Tuning a minibinder against an Xre/MbcA/ParS-like antitoxin

The starting design is a helical, 69-residue minibinder that sits with its third and fourth helices against the target, an antitoxin Xre/MbcA/ParS-like toxin-binding domain-containing protein from Gammaproteobacteria. All structures and binding effects here come from computation, not from measurement.

Target: MHLIKLSEVNHSEKTLTQAVLQVTQMLGIYHAELARILRVQCSDIGELSNAENIIVINSTAWSQAEKYIELYELLYNLQSGDEALVNNWLRKKNKKLNGTPLYLMVDELRIDDVLEVLKKD

Starting design: NEPDFENMTFKEFKEFMEERFGEEFEENDVAMEFVEQGEEEEDEDDPEFRRRLMVIMRDIYEEFEAAAA

Predicted complex (target, then binder):
Amino acid sequence: MHLIKLSEVNHSEKTLTQAVLQVTQMLGIYHAELARILRVQCSDIGELSNAENIIVINSTAWSQAEKYIELYELLYNLQSGDEALVNNWLRKKNKKLNGTPLYLMVDELRIDDVLEVLKKD
Amino acid sequence: NEPDFENMTFKEFKEFMEERFGEEFEENDVAMEFVEQGEEEEDEDDPEFRRRLMVIMRDIYEEFEAAAA
């Protein structure tokens, strides 16, 4: 697991798209879950992963991707780059959120709430 | 017309989607990843896990329905 900084990857569509795919792999998040986080279809994620498309600047997917990468950066730093602690944090019930962070991001589209908790820590 | 995702297992969802959409579903790596991994990790006793499943199943179904239209 390695650090990705949002400010270093949000300058081009290709670089941001690659960062999104790397974060997804490192967090063990399914592509169908990524589709919900970015608010796109499964086929759209298939095209990204096959290098057939990119996340378009100023799209909804771009805005969500920035939040997703920022969330990873904050969580990576909070857990000092410990892969087990990062993945565990996402998958355990969180008292401040009254729910599991990953499920809140994917099922309820509440990435902003998860980000808020990480920013206050 | 919509399947009862709330009471559907991953195996039932996979069989339904294979019957209705055939090769289009079976060749979609993202959809197949979700179904196959879900079959391995299914925890029917966790209500939060079941809500997660219903939402994603419905999204996948709606994507294929729209493409078939």

Binder helix 3 lies against target Y30, H31 and A32. Helix 4 runs from target T100 and Y103, past E33 and R36, to Q41, C42 and S43. Each step mutates the template, meaning the best design so far.

1. With E48S, the complex is predicted to form about as readily as before. Binder E48, in helix 4, hydrogen-bonds to target T100 and rests against Y103, whereas the shorter serine only grazes Y103. Those contacts appear dispensable here, but nothing is gained, so E48 stays.

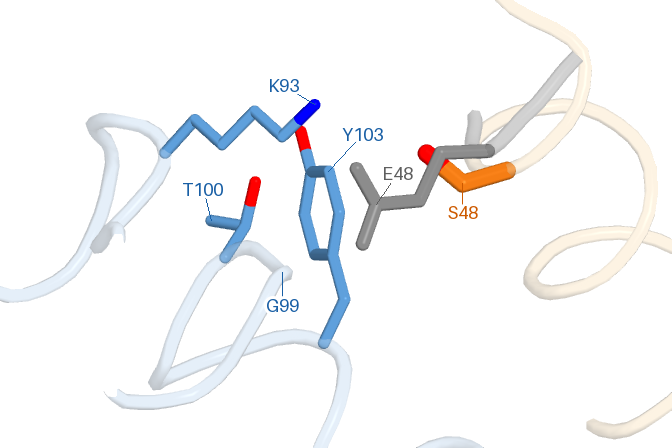
E48S near target K93, T100 and Y103, with the old side chain gray, the new one orange and target residues blue. Only one of the repeated predictions is pictured each time, with dashes for its possible hydrogen bonds; the text counts only contacts that most of the models share.

2. E33M lowers predicted affinity relative to the template. The binder's E33, in helix 3, hydrogen-bonds to both the backbone and the side chain of target H31. Methionine has no carboxylate to accept those bonds, which may explain the loss, although the variant cannot be placed reliably.

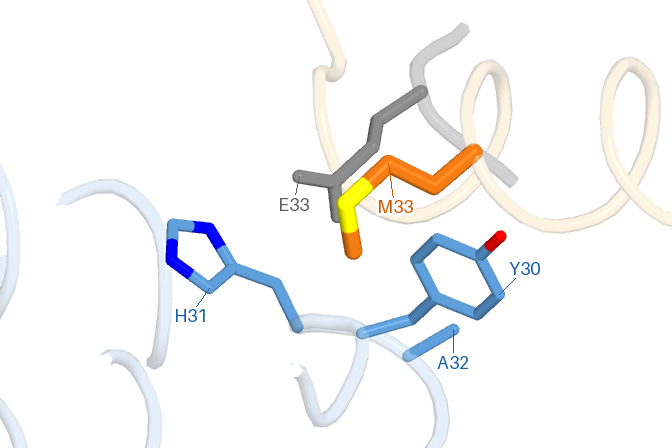
Binder E33M beside target Y30, H31 and A32.

3. E33W seems to hurt modelled binding. Tryptophan puts a bulky ring where the glutamate bonds to target H31. Its position is uncertain, but extra surface apparently cannot replace those hydrogen bonds.

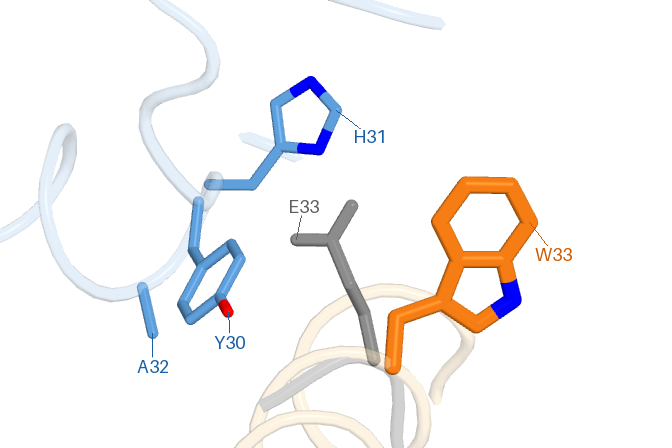
Binder E33W laid onto the earlier design's pose, with target Y30, H31 and A32.

4. The prediction for E41Y places it below the template. Binder E41 reaches from a loop to hydrogen-bond with target Y30. Two tyrosines could stack in principle, but no dependable arrangement emerges, and losing the acidic partner for Y30 is a plausible cost.

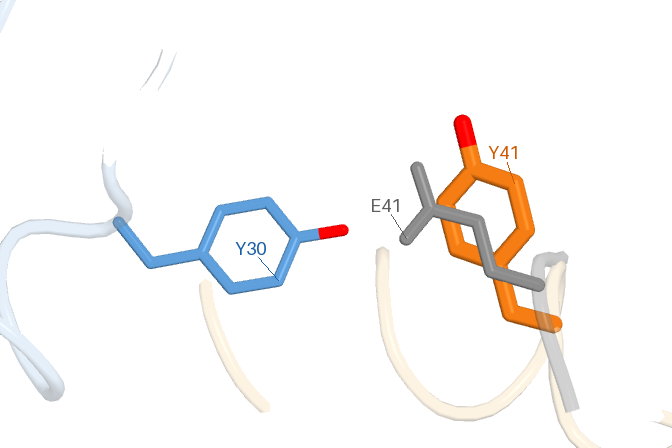
E41Y beside target Y30.

5. The D59E variant's computed affinity appears lower than the template's. Binder D59, in helix 4, lies against target R36 and forms a salt bridge with it. Glutamate keeps the charge and adds one methylene, so reach probably matters, though the variant's geometry is unresolved.

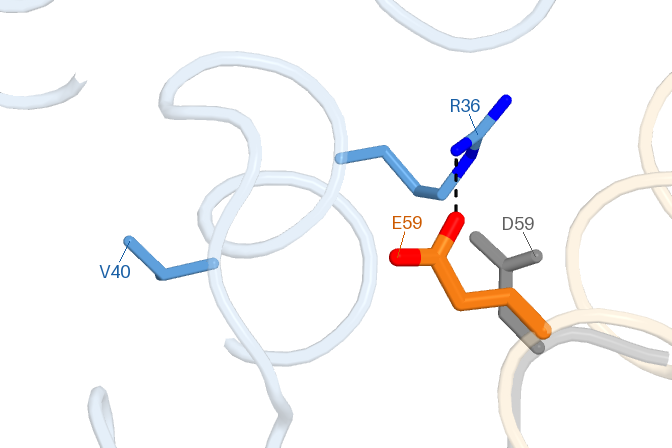
D59E with target R36 and V40.

6. After Q37L, the complex is expected to form less readily. Binder Q37, in helix 3, leans on target Y30. Leucine yields no trustworthy structure to inspect, but an amide may suit the tyrosine's surroundings better than a branched hydrocarbon does.

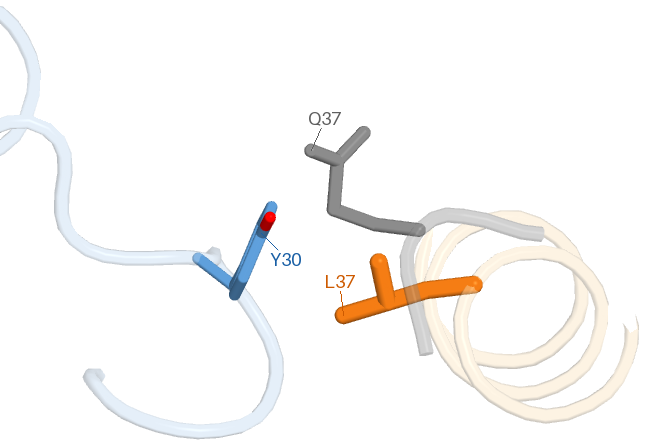
Q37L next to target Y30.

7. For V30Q, predicted affinity is diminished. Binder V30, in helix 3, nestles among target H31, A32, C42 and I45. Glutamine is probably too long and polar for this compact, largely nonpolar site, though how the variant docks is unclear.

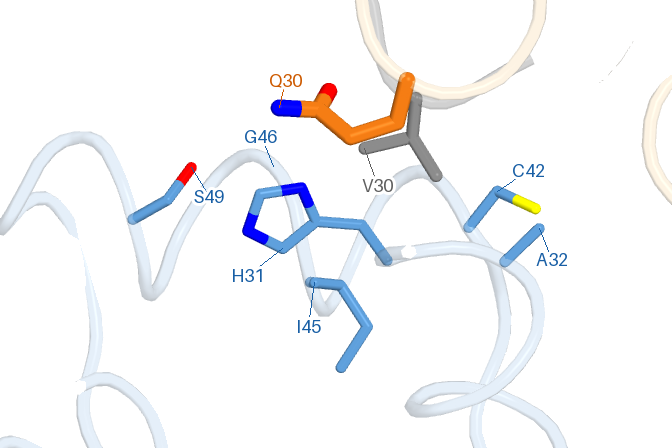
V30Q overlaid on the earlier design's pose, among target H31, A32, C42 and I45.

8. R52F seems to make little difference to predicted binding. Binder R52, in helix 4, forms a salt bridge with target E33 and touches Y103 and D107. Phenylalanine instead presses against target E33, Y103 and V106, while hydrogen bonds from binder E33 to target H31 and from binder E41 to target Y30 disappear. Ring packing may offset the polar losses. The starting design remains the template.

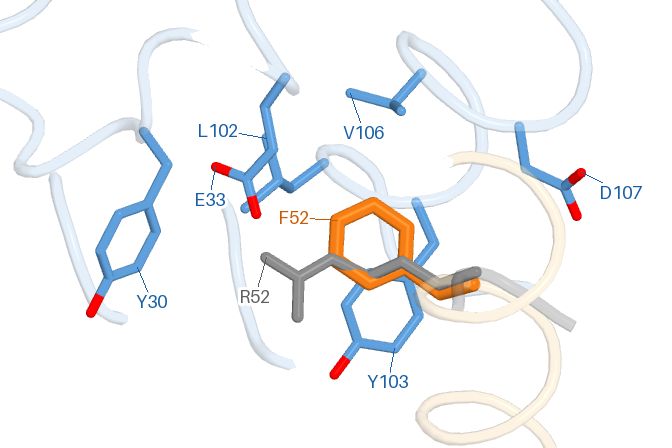
R52F with target E33, Y103, V106 and D107.

9. Modelling puts R52Y above the template. Tyrosine trades the salt bridge for a hydrogen bond to target E33 and contacts E33, Y103, V106 and D107. Binder V55 also shifts from target R36 to D107. Since phenylalanine only breaks even, the hydroxyl is the likely advantage. R52Y is carried forward.

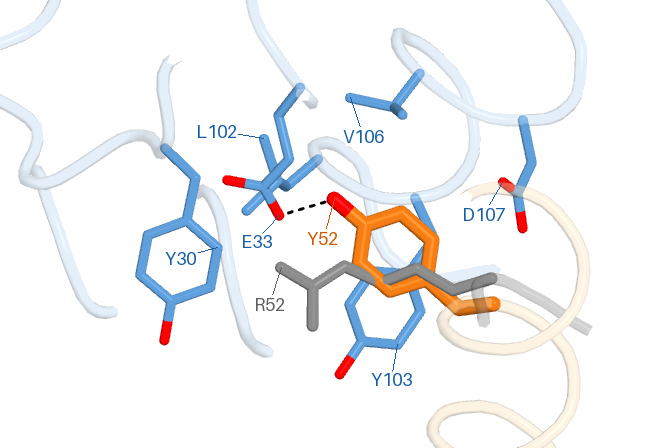
R52Y with target E33, Y103, V106 and D107.

10. The F49Y variant's predicted affinity looks higher than the template's. This helix 4 residue lies against target Y103 both before and after gaining the hydroxyl, so the contacts do not explain the improvement. The template becomes F49Y/R52Y.

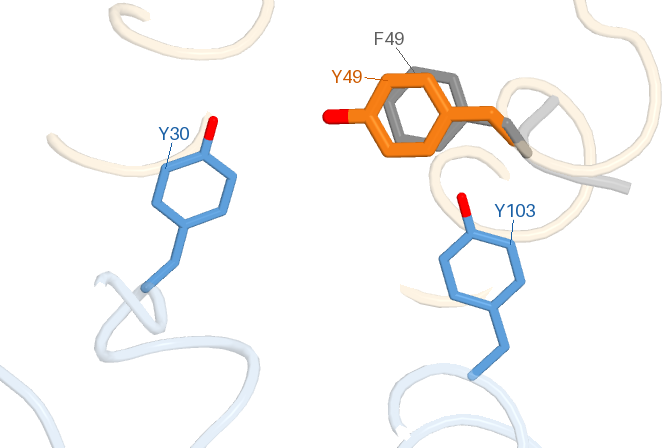
F49Y near target Y30 and Y103.

11. With Q37D, the modelled complex forms far less readily. Binder Q37 rests on target Y30, while the aspartate variant finds no convincing placement. A shorter, charged side chain may miss the ring and be costly to shield from water. As leucine also loses, glutamine's combination of length and neutral polarity seems to matter, and it stays.

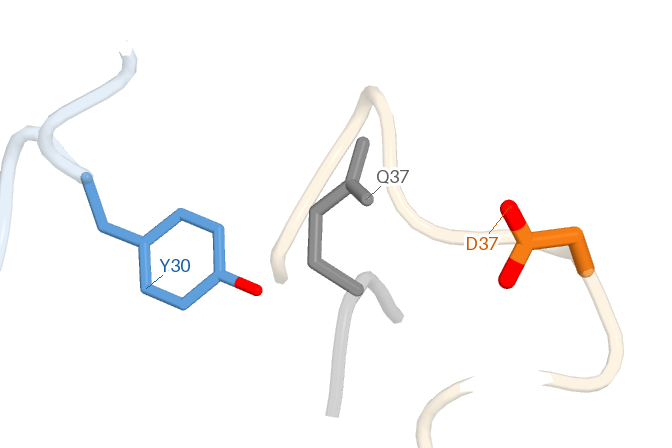
Q37D superimposed on the earlier design's pose, beside target Y30.

12. E48K reduces computed affinity versus the template. Lysine gives up the glutamate's contacts with target T100 and Y103 and brings a positive charge close to target K93. Serine loses the T100 bond without a clear penalty, so repulsion is the likelier cause. E48 is kept.

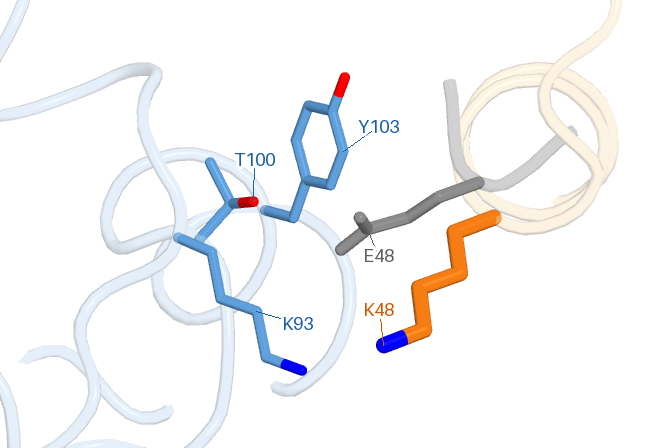
E48K with target K93, T100 and Y103.

13. V55T appears not to matter for predicted binding. Binder V55, in helix 4, touches target D107. The similarly shaped threonine keeps that contact and adds a hydrogen bond, while binder F34 loses contact with target Y30. The new bond may only repay the cost of taking a hydroxyl out of water. Valine stays.

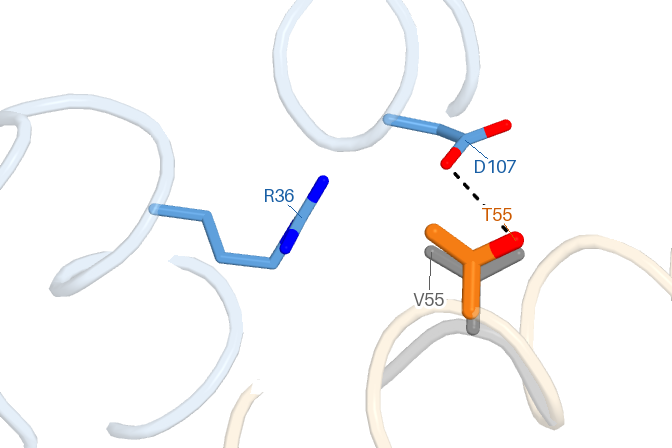
V55T near target R36 and D107.

14. The calculation places F10L far above the template. Neither residue at this helix 1 position makes lasting contact with the target. Elsewhere, binder D46 and E48 gain salt bridges to target K93, E48 meets target G99, and binder Y52 lets go of target D107. The effect is presumably indirect, with the smaller side chain perhaps letting the binder's helices settle differently. The template is now F10L/F49Y/R52Y.

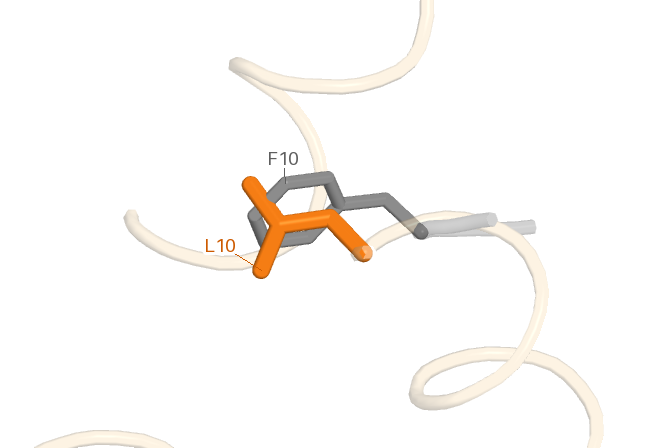
F10L, with no target residue near enough to draw.

15. On this new template, V55T seemingly leaves computed affinity about the same. Valine now contacts both target R36 and D107, and threonine keeps both while again hydrogen-bonding to D107. An extra bond need not bring a net gain, and the mutation is not adopted.

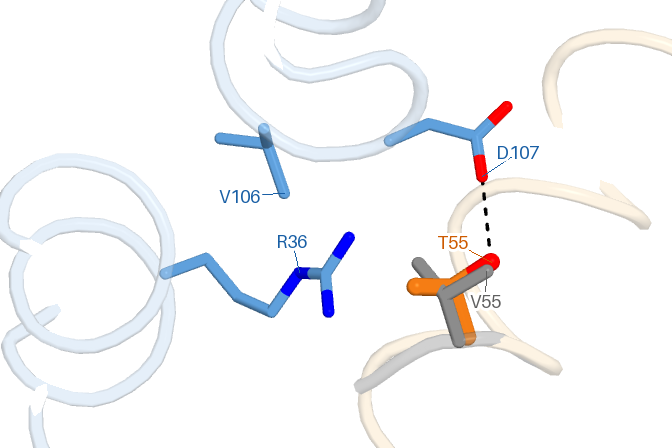
V55T with target R36, V106 and D107.

16. Upon Y52N, the complex is predicted to form more readily. Asparagine gives up the ring's packing against target E33 and V106, but hydrogen-bonds to both E33 and D107 and touches Y103 and D107. Binder R51 gains a salt bridge to target E108, and binder I56 reaches target A32. Meanwhile, binder D46 loses its bridge to target K93, and binder E48 its packing against target G99 and T100. A small, neutral donor linking two acids may let helix 4 seat better. N52 joins the template.

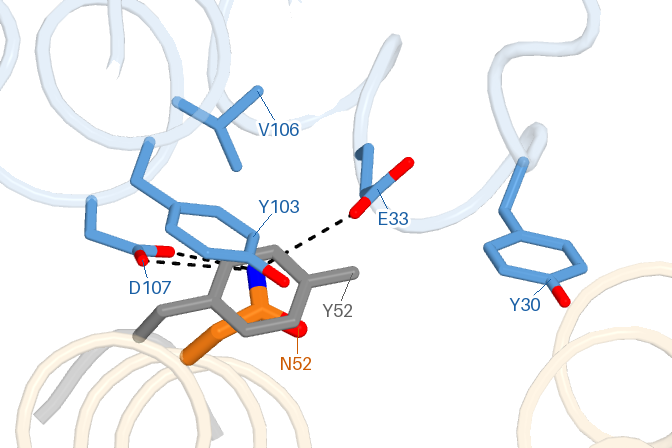
Y52N with target E33, Y103, V106 and D107.

17. E33M, repeated on this template, sharply diminishes predicted affinity. Methionine keeps the glutamate's contact with target Y30 but loses every contact with H31. Binder N52 gains a backbone hydrogen bond to target D107 yet loses its bond to target E33, and the new contacts of binder R51 and I56 vanish. The H31 bonds therefore seem to steady the wider interface, and the mutation is dropped.

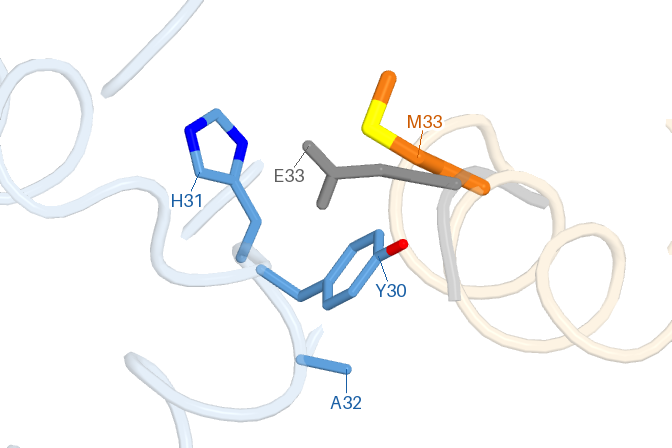
Binder E33M with target Y30, H31 and A32.

The best design overall is F10L/F49Y/R52N relative to the start. It is predicted to bind far better than the starting design, and its interface is modelled with confidence.

Final design: NEPDFENMTLKEFKEFMEERFGEEFEENDVAMEFVEQGEEEEDEDDPEYRRNLMVIMRDIYEEFEAAAA

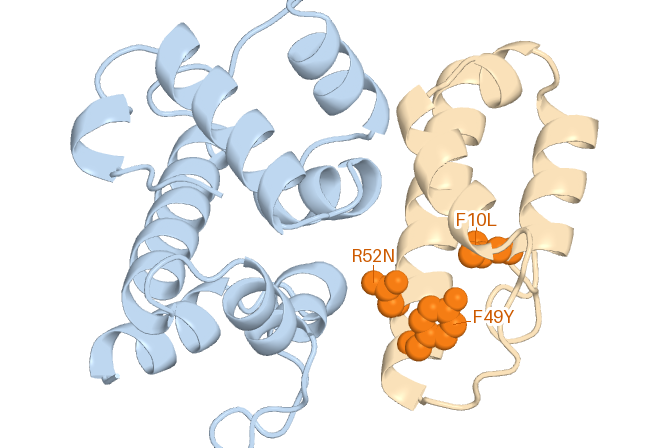
The final complex, with the target pale blue, the binder pale orange and side chains that differ from the start as orange spheres.

On binder helix 3, the predictions favor a compact nonpolar V30 against target A32, C42 and I45, a glutamate at 33 to hydrogen-bond with target H31, and F34 and a neutral, polar Q37 against target Y30. On helix 4, they favor a neutral hydrogen-bond donor at 52, with asparagine between target E33 and D107 the best of those tried, and the short acid D59 against target R36. Binder R51, I56 and E63 add charge pairing, packing and hydrogen bonds, though none is varied. Tyrosine is preferred at 49 for unclear reasons, and leucine at 10, away from the interface. Position 55 accepts valine or threonine, and 48 tolerates serine in the starting design.

The predictions argue against hydrophobic replacements at binder position 33, glutamine at 30, leucine or especially aspartate at 37, tyrosine at 41, a longer acid at 59, and a positive charge at 48 facing target K93.